# Tuning an antibody interface with a GspE N-terminal domain-containing protein

The target is a type II secretion system protein GspE N-terminal domain-containing protein from Spirochaetota: MKKKPAASRIGETLVRIGAMTEAQVKEVLYIQREKYNFEKMFGEIALELQLVDQETIEKILSGAYASPPGSP

The starting antibody Fv, numbered sequentially along each chain: VH: QVQLVQSGAEVKKPGSSVKVSCKASGGTDSTIAISWVRQAPGQGLEWMGWIRAFSDSTNYAQKFQGRVIITADESSNTAYMELNSLKSEDTAVYYCAKPIPRRDSDGRPYATRALDIWGQGTMVTVSS VL: DIVLTQTPLSLPVSLGDQASISCRSSQSLVDINGNNYLHWYLQKPGQSPKLLIYKASNRASGVPDRFSGSGSGTDFTLKISRVEAEDLGVYFCSQSTINTPLTFGAGTKLELK

The two are predicted to dock like this:
Amino acid sequence: MKKKPAASRIGETLVRIGAMTEAQVKEVLYIQREKYNFEKMFGEIALELQLVDQETIEKILSGAYASPPGSP
Amino acid sequence: QVQLVQSGAEVKKPGSSVKVSCKASGGTDSTIAISWVRQAPGQGLEWMGWIRAFSDSTNYAQKFQGRVIITADESSNTAYMELNSLKSEDTAVYYCAKPIPRRDSDGRPYATRALDIWGQGTMVTVSS
Amino acid sequence: DIVLTQTPLSLPVSLGDQASISCRSSQSLVDINGNNYLHWYLQKPGQSPKLLIYKASNRASGVPDRFSGSGSGTDFTLKISRVEAEDLGVYFCSQSTINTPLTFGAGTKLELK
Repeated sequence: MKKKPAASRIGETLVRIGAMTEAQVKEVLYIQREKYNFEKMFGEIALELQLVDQETIEKILSGAYASPPGSP
Repeated sequence: QVQLVQSGAEVKKPGSSVKVSCKASGGTDSTIAISWVRQAPGQGLEWMGWIRAFSDSTNYAQKFQGRVIITADESSNTAYMELNSLKSEDTAVYYCAKPIPRRDSDGRPYATRALDIWGQGTMVTVSS
Repeated sequence: DIVLTQTPLSLPVSLGDQASISCRSSQSLVDINGNNYLHWYLQKPGQSPKLLIYKASNRASGVPDRFSGSGSGTDFTLKISRVEAEDLGVYFCSQSTINTPLTFGAGTKLELK
């Protein structure tokens, strides 16, 4: 089973904890791909759009909201 | 720093439409997020909707759904709000407003979700 | 929609008085990290609104330290320790909780007695 990209896992976590919607995550990924050619991080774009704050991104990156073992 | 400059005042007849422009000038970030807020004479503030220009993502307040169209032209840093089927109760000052990305003393970005910068307002008068 | 109820709607003061304005929300404005997405704006006569306080208690750039915000969840307060002439106008609270429309309180007019 392939590992998902880190940006996709952050998006899934943000939806799971209620910090962003699936539509908002798709929008950030669209901007990251189409505007920045993946040269800007997901979290930076989400912050610039006022969708999430830095504290939430930092907690996700530190593992604070990690999925249960065996999740996809 | 960043300024939002709006188009001039308008006088409209009932049943017509108005399109107000909002141009961002100065140092804006690469992602435009513009809200529209109106204020009838002597009344409070009423949020109408927002747009994010690059993604062309919009959200409208329920009250204005079907009558408001918010658009943007990222190449000119300009957002537009069009309100259709005007009535006398649409007489108001119309503002555009946006957040500014902020950084703490360590240079780390953070979000306020507040409306940091406001345009000067556009008076729209709807009368026979 | 989240309803914000401001009290009082009119607040007559003398210069130098302390002023206190309340904003009550119909539902909690706190996020998973404890941030309250409640903001305060001042609209002086003939001007656009200006951000004073963001996220309940943080002063925006250039806002004097006589302005302070407090509260959490559903009950919030803006205080002005010593009212000056430039502070007169209408104060609005506003919320920007994710996935809901932005809403504003009805405003509190701070005016001279």

All structures and binding changes here come from a computational model, and none is measured.

## Heavy-chain loops H2 and H3

Is heavy S55G predicted to be an improvement or a regression over the starting design, our first reference? A regression. Ser55 hydrogen-bonds to the target's Glu27 and rests against its Tyr30 and Ile31. Glycine has no side chain to do either job, although this mutant's pose is too uncertain to show what happens instead.

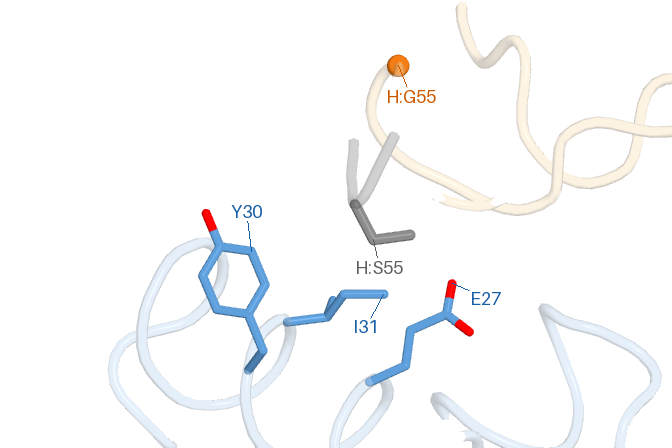
Heavy S55G laid onto the earlier pose near Glu27, Tyr30 and Ile31, with the old side chain gray, the new residue orange and the target's residues blue. Here and below, any dashes link polar atoms that lie close in one sampled model; the description keeps to bonds found in a majority of the models.

Does heavy R108Q bind more tightly or more loosely in the model? Neither; it does about as well as the reference. Arg108 only grazes the target's Glu58, and glutamine only grazes its Gln54, so there seems little to lose in this pose. The reference stays.

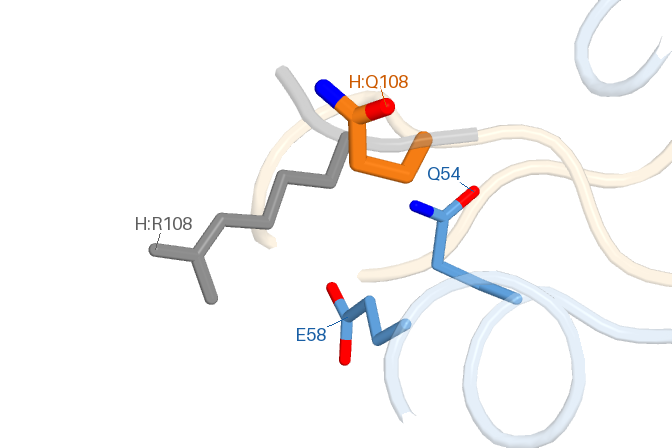
Heavy R108Q beside the target's Gln54 and Glu58.

Would dropping heavy P109Q mean missing a better binder? Yes, the model favors it, and it becomes the reference. Pro109 simply leans on the target's Leu47. Glutamine keeps that contact, hydrogen-bonds to Leu47's backbone and uses its own backbone to bond with the target's Gln54, including a backbone-to-backbone link. Proline lacks a backbone NH, so replacing it probably helps the loop pair up this way.

Nearby, heavy Ala111 gains a backbone bond to the target's Asp53, while heavy Thr112 and Arg113 lose their bonds to its Gln50.

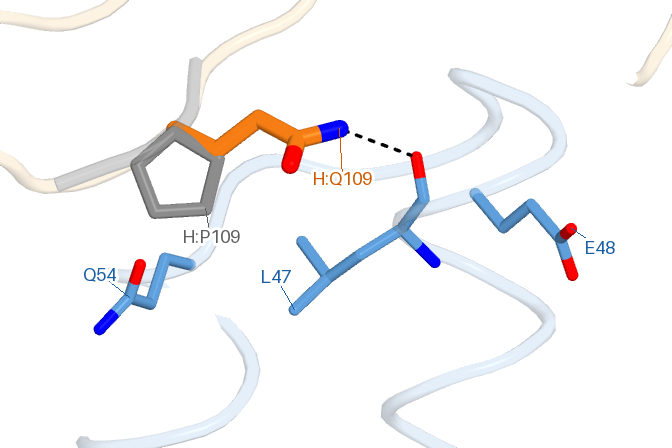
Heavy P109Q with the target's Leu47, Glu48 and Gln54, the old binder laid onto the new pose.

## The light-chain loops and heavy positions 55 and 110

Does light I98R come out as a gain or a loss in predicted binding? A loss, so it is left behind. Ile98, in loop L3, lies across the target's Ala19, Met20 and Thr21. Arginine instead touches Gly18 and hydrogen-bonds to its backbone, apparently a poor trade for a compact hydrophobic fit.

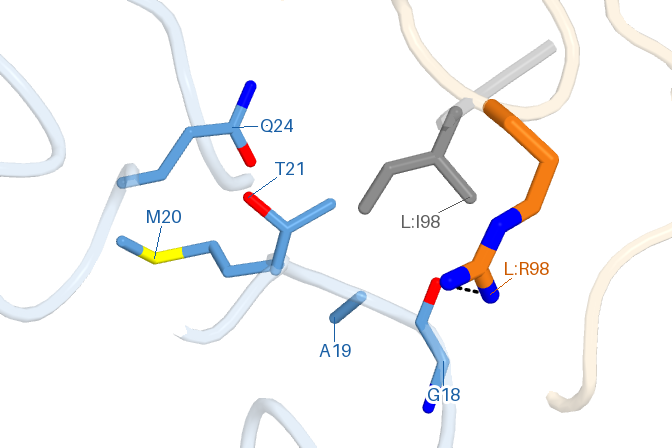
Light I98R near the target's Gly18, Ala19, Met20 and Thr21.

Is heavy S55P expected to hold the target more tightly or more loosely? More loosely. Serine's bond to the target's Glu27 and its contact with Ile31 vanish, and proline finds no lasting partner. Neighboring heavy Phe54 also leaves Ile31, suggesting that the rigid ring disturbs the loop. Ser55 stays.

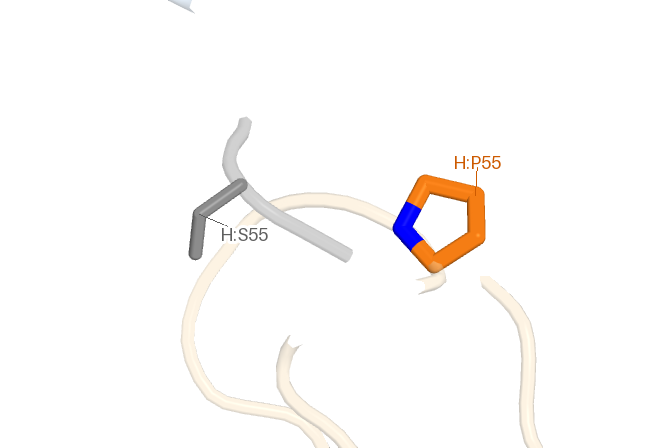
Heavy S55P, the old binder laid onto the new pose, with no target residue close enough to draw.

If light N33L left the panel, would a better binder go with it? No, its predicted binding is about the same. Asn33, in loop L1, hydrogen-bonds to the target's Thr56 and Tyr65, whereas leucine nestles against Ile17 and Tyr65. Hydrophobic contact seems able to stand in for the polar bonds, but the reference keeps asparagine.

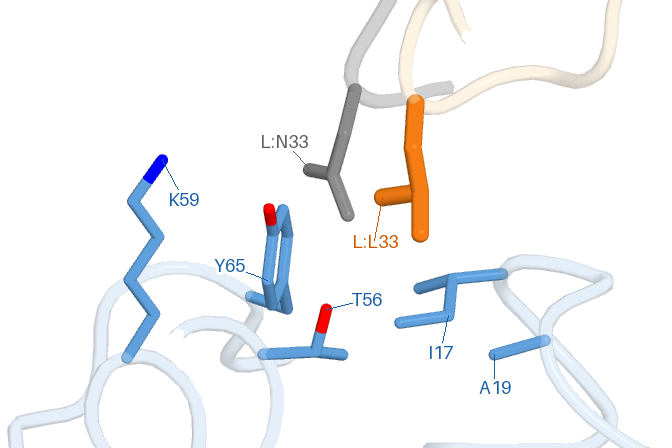
Light N33L among the target's Ile17, Thr56, Lys59 and Tyr65.

Is heavy Y110F a step forward or back in the model? Neither; it performs on par. Both rings sit against the target's Asp53, so tyrosine's hydroxyl appears dispensable. The reference is unchanged.

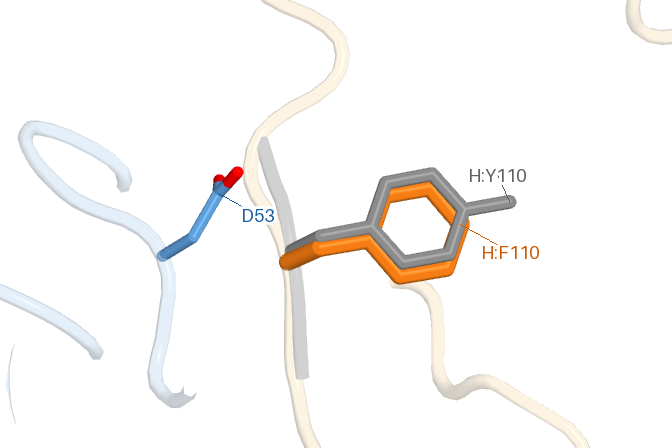
Heavy Y110F next to the target's Asp53.

Should we expect heavy S55W to tighten or loosen binding? To loosen it, so serine remains. Tryptophan touches the target's Ile31 but gives up the hydrogen bond to Glu27, and heavy Phe54 again loses contact with Ile31. The large ring is probably too bulky for this spot on the helix.

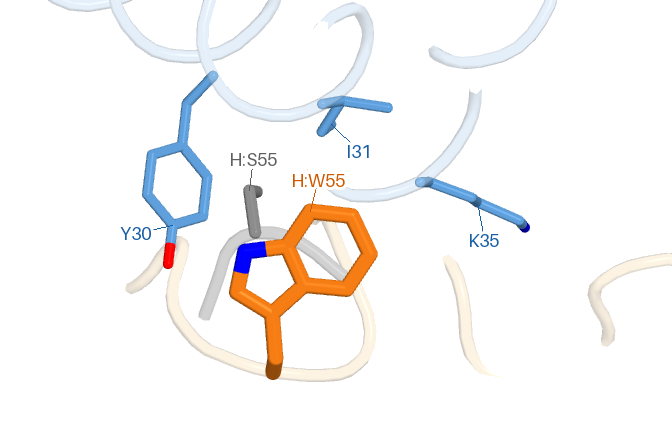
Heavy S55W near the target's Tyr30, Ile31 and Lys35, the old binder laid onto the new pose.

## Around the target's Gln50 and Glu27

Would skipping heavy I32S cost us a better binder? Yes, it is predicted to bind better and becomes the reference. Ile32, in loop H1, has no consistent target contact, while serine's hydroxyl hydrogen-bonds to the target's Gln50.

The smaller residue may also let its neighbors settle in. Heavy Thr31 and Arg52 gain bonds to the backbones of the target's Glu48 and Leu49, respectively, and heavy Phe54's backbone bonds to its Lys35. The gain comes despite losing, among other contacts, heavy Glu74's salt bridge to Lys35.

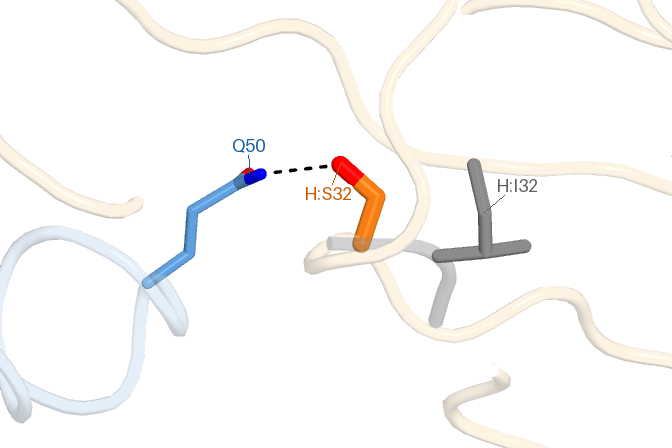
Heavy I32S beside the target's Gln50.

Do heavy S32G and Q109P together improve or worsen predicted binding? They make it far worse, and neither is kept. Glycine loses the bond to the target's Gln50 and only skims Glu48 and Leu49. Proline loses the bonds to the target's Leu47 and Gln54, scarcely reaching either. Two polar anchors disappear at once, so this mutant cannot tell us how much each loss matters.

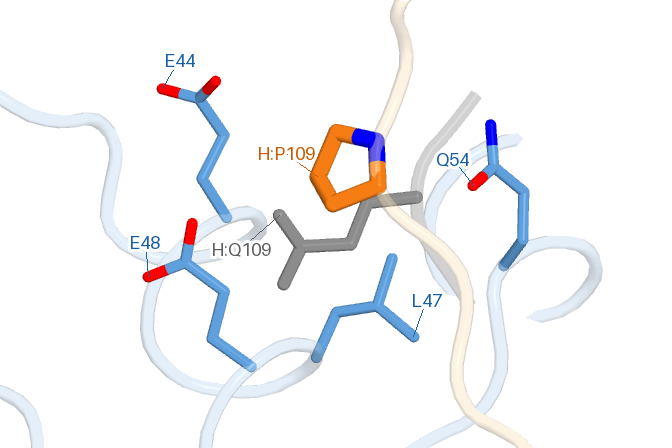
Heavy Q109P with the target's Glu44, Leu47, Glu48 and Gln54, the old binder laid onto the new pose.

Is the modelled grip of heavy S57R tighter or looser than the reference's? Looser, so Ser57 stays. Serine, in loop H2, touches the target's Glu27, and arginine adds a salt bridge to it. However, heavy Ser32 loses its bond to the target's Gln50, and heavy Arg52 loses its bond to the Leu49 backbone. Arg52 already pairs with Glu27 in the starting design, so a second long, positive side chain may crowd the site.

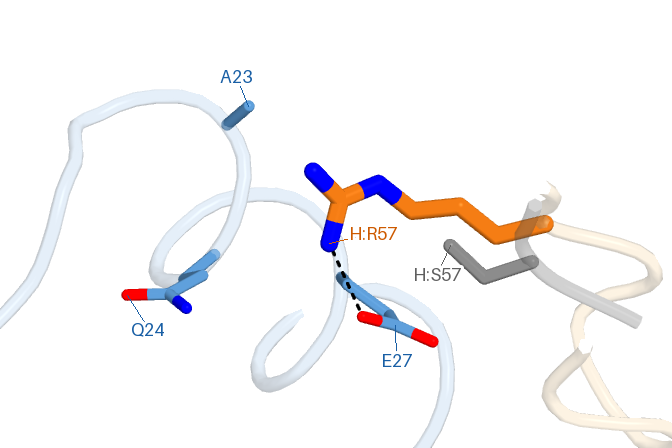
Heavy S57R near the target's Ala23, Gln24 and Glu27.

## Light-chain loops L3 and L1

Would we overlook a better binder by setting light N99F aside? No, the prediction is about level with the reference. Asn99 rests on the target's Thr21, and phenylalanine extends that contact to Gly18. The extra surface brings no clear benefit and is not carried forward.

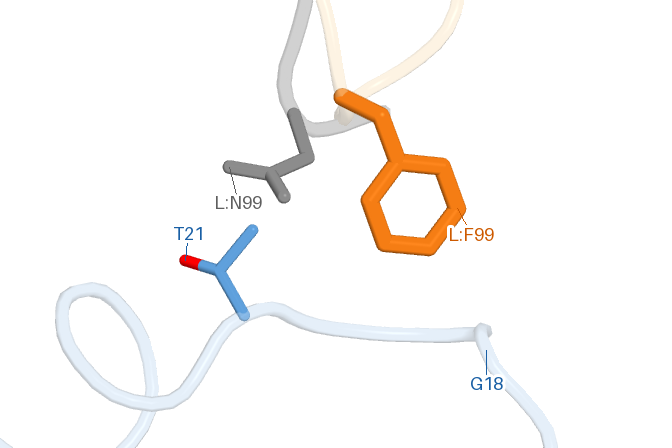
Light N99F beside the target's Gly18 and Thr21.

Does the model see light N33S as an improvement or a regression? A regression, and asparagine stays. In this reference, Asn33 hydrogen-bonds to the target's Thr56, Lys59 and Tyr65, while the shorter serine merely brushes Thr56 and Tyr65. Since leucine is tolerated, reach probably matters more here than polarity.

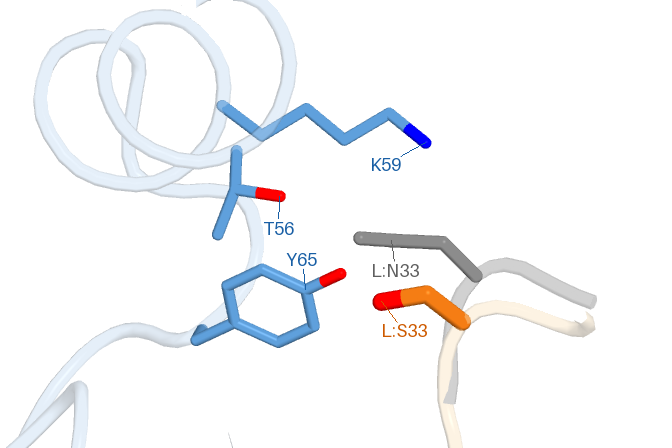
Light N33S near the target's Thr56, Lys59 and Tyr65.

## Heavy-chain loops H1, H3 and H2

Are heavy A33P and Y110L together predicted to bind more tightly or more loosely? More tightly, and both enter the reference. Neither alanine nor proline at heavy position 33 makes steady target contact, and Leu110 only grazes the target's Asp53, where tyrosine sat against it.

The new contacts lie elsewhere: heavy Gln109 with the target's Leu47, heavy Ala111 with its Val52 and light Asn33 with its Glu55. The loops may be seating better, but the mutated residues' own contacts do not explain the gain, and neither mutation can take the credit alone.

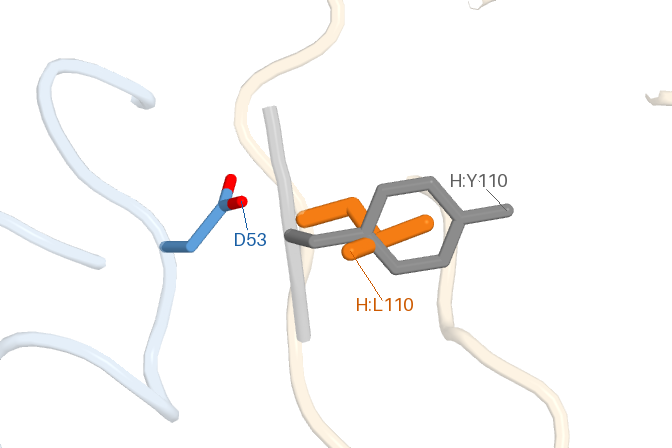
Heavy Y110L next to the target's Asp53.

On this new reference, would passing over heavy S57R mean missing a better binder? No, predicted binding declines again, so serine stays. Ser57 now hardly reaches the target's Glu27, and arginine lies against it, this time without a salt bridge. Crowding remains plausible, though the contacts reveal no clear cause.

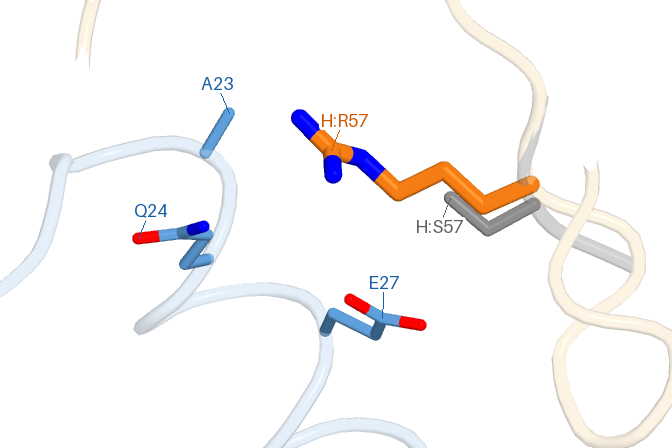
Heavy S57R on the updated reference, near the target's Ala23, Gln24 and Glu27.

Is heavy S55N an advance or a setback in computed binding? A setback, and it is not kept. Like serine, asparagine hydrogen-bonds to the target's Glu27 and touches Ile31, so the local contacts do not explain the decline. Farther away, heavy Gln109 loses its packing against the target's Leu47, and light Asn33 leaves its Glu55. Alongside glycine, proline and tryptophan, this suggests that position 55 needs serine's small size as well as its hydrogen bond.

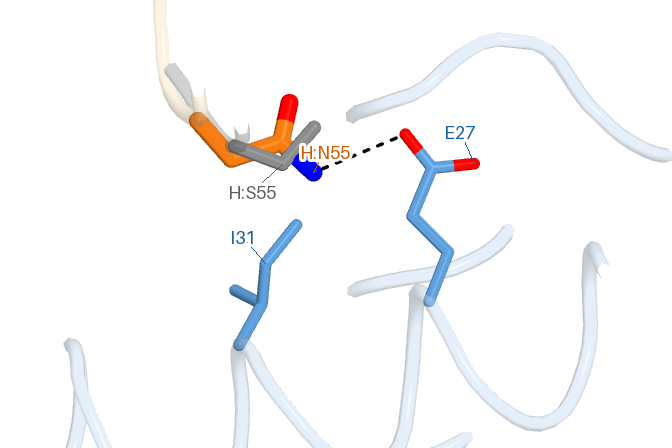
Heavy S55N beside the target's Glu27 and Ile31.

## What the target wants from a binder

The best design carries heavy I32S, A33P, P109Q and Y110L. It is predicted to bind far better than the start, with moderate confidence in the modelled interface.

Its sequence is: VH: QVQLVQSGAEVKKPGSSVKVSCKASGGTDSTSPISWVRQAPGQGLEWMGWIRAFSDSTNYAQKFQGRVIITADESSNTAYMELNSLKSEDTAVYYCAKPIPRRDSDGRQLATRALDIWGQGTMVTVSS VL: DIVLTQTPLSLPVSLGDQASISCRSSQSLVDINGNNYLHWYLQKPGQSPKLLIYKASNRASGVPDRFSGSGSGTDFTLKISRVEAEDLGVYFCSQSTINTPLTFGAGTKLELK

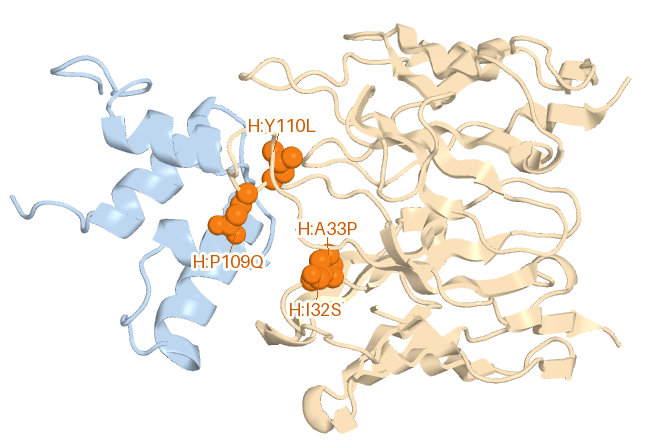
The final complex, with the target pale blue, the binder pale orange and side chains that differ from the start as orange spheres.

The predictions favor well-placed hydrogen bonds along the target's stretch from Leu47 to Gln54. That means a small polar serine at heavy 32 for Gln50, and glutamine rather than proline at heavy 109, whose backbone pairs with Gln54. Heavy Pro33 and Leu110 are favored as a pair.

Against the target's Glu27 and Ile31, the model prefers serine at heavy 55, flanked by heavy Arg52's salt bridge and heavy Phe54's aromatic packing, though those two are never varied. On the light chain, it favors hydrophobic Ile98 over the target's Ala19 to Thr21, and a side chain at position 33 with the reach of asparagine or leucine.

The changes to avoid, according to these predictions, are replacing heavy Ser55, shortening light Asn33, putting arginine at heavy 57 or light 98, and removing the anchors at heavy 32 and 109 together.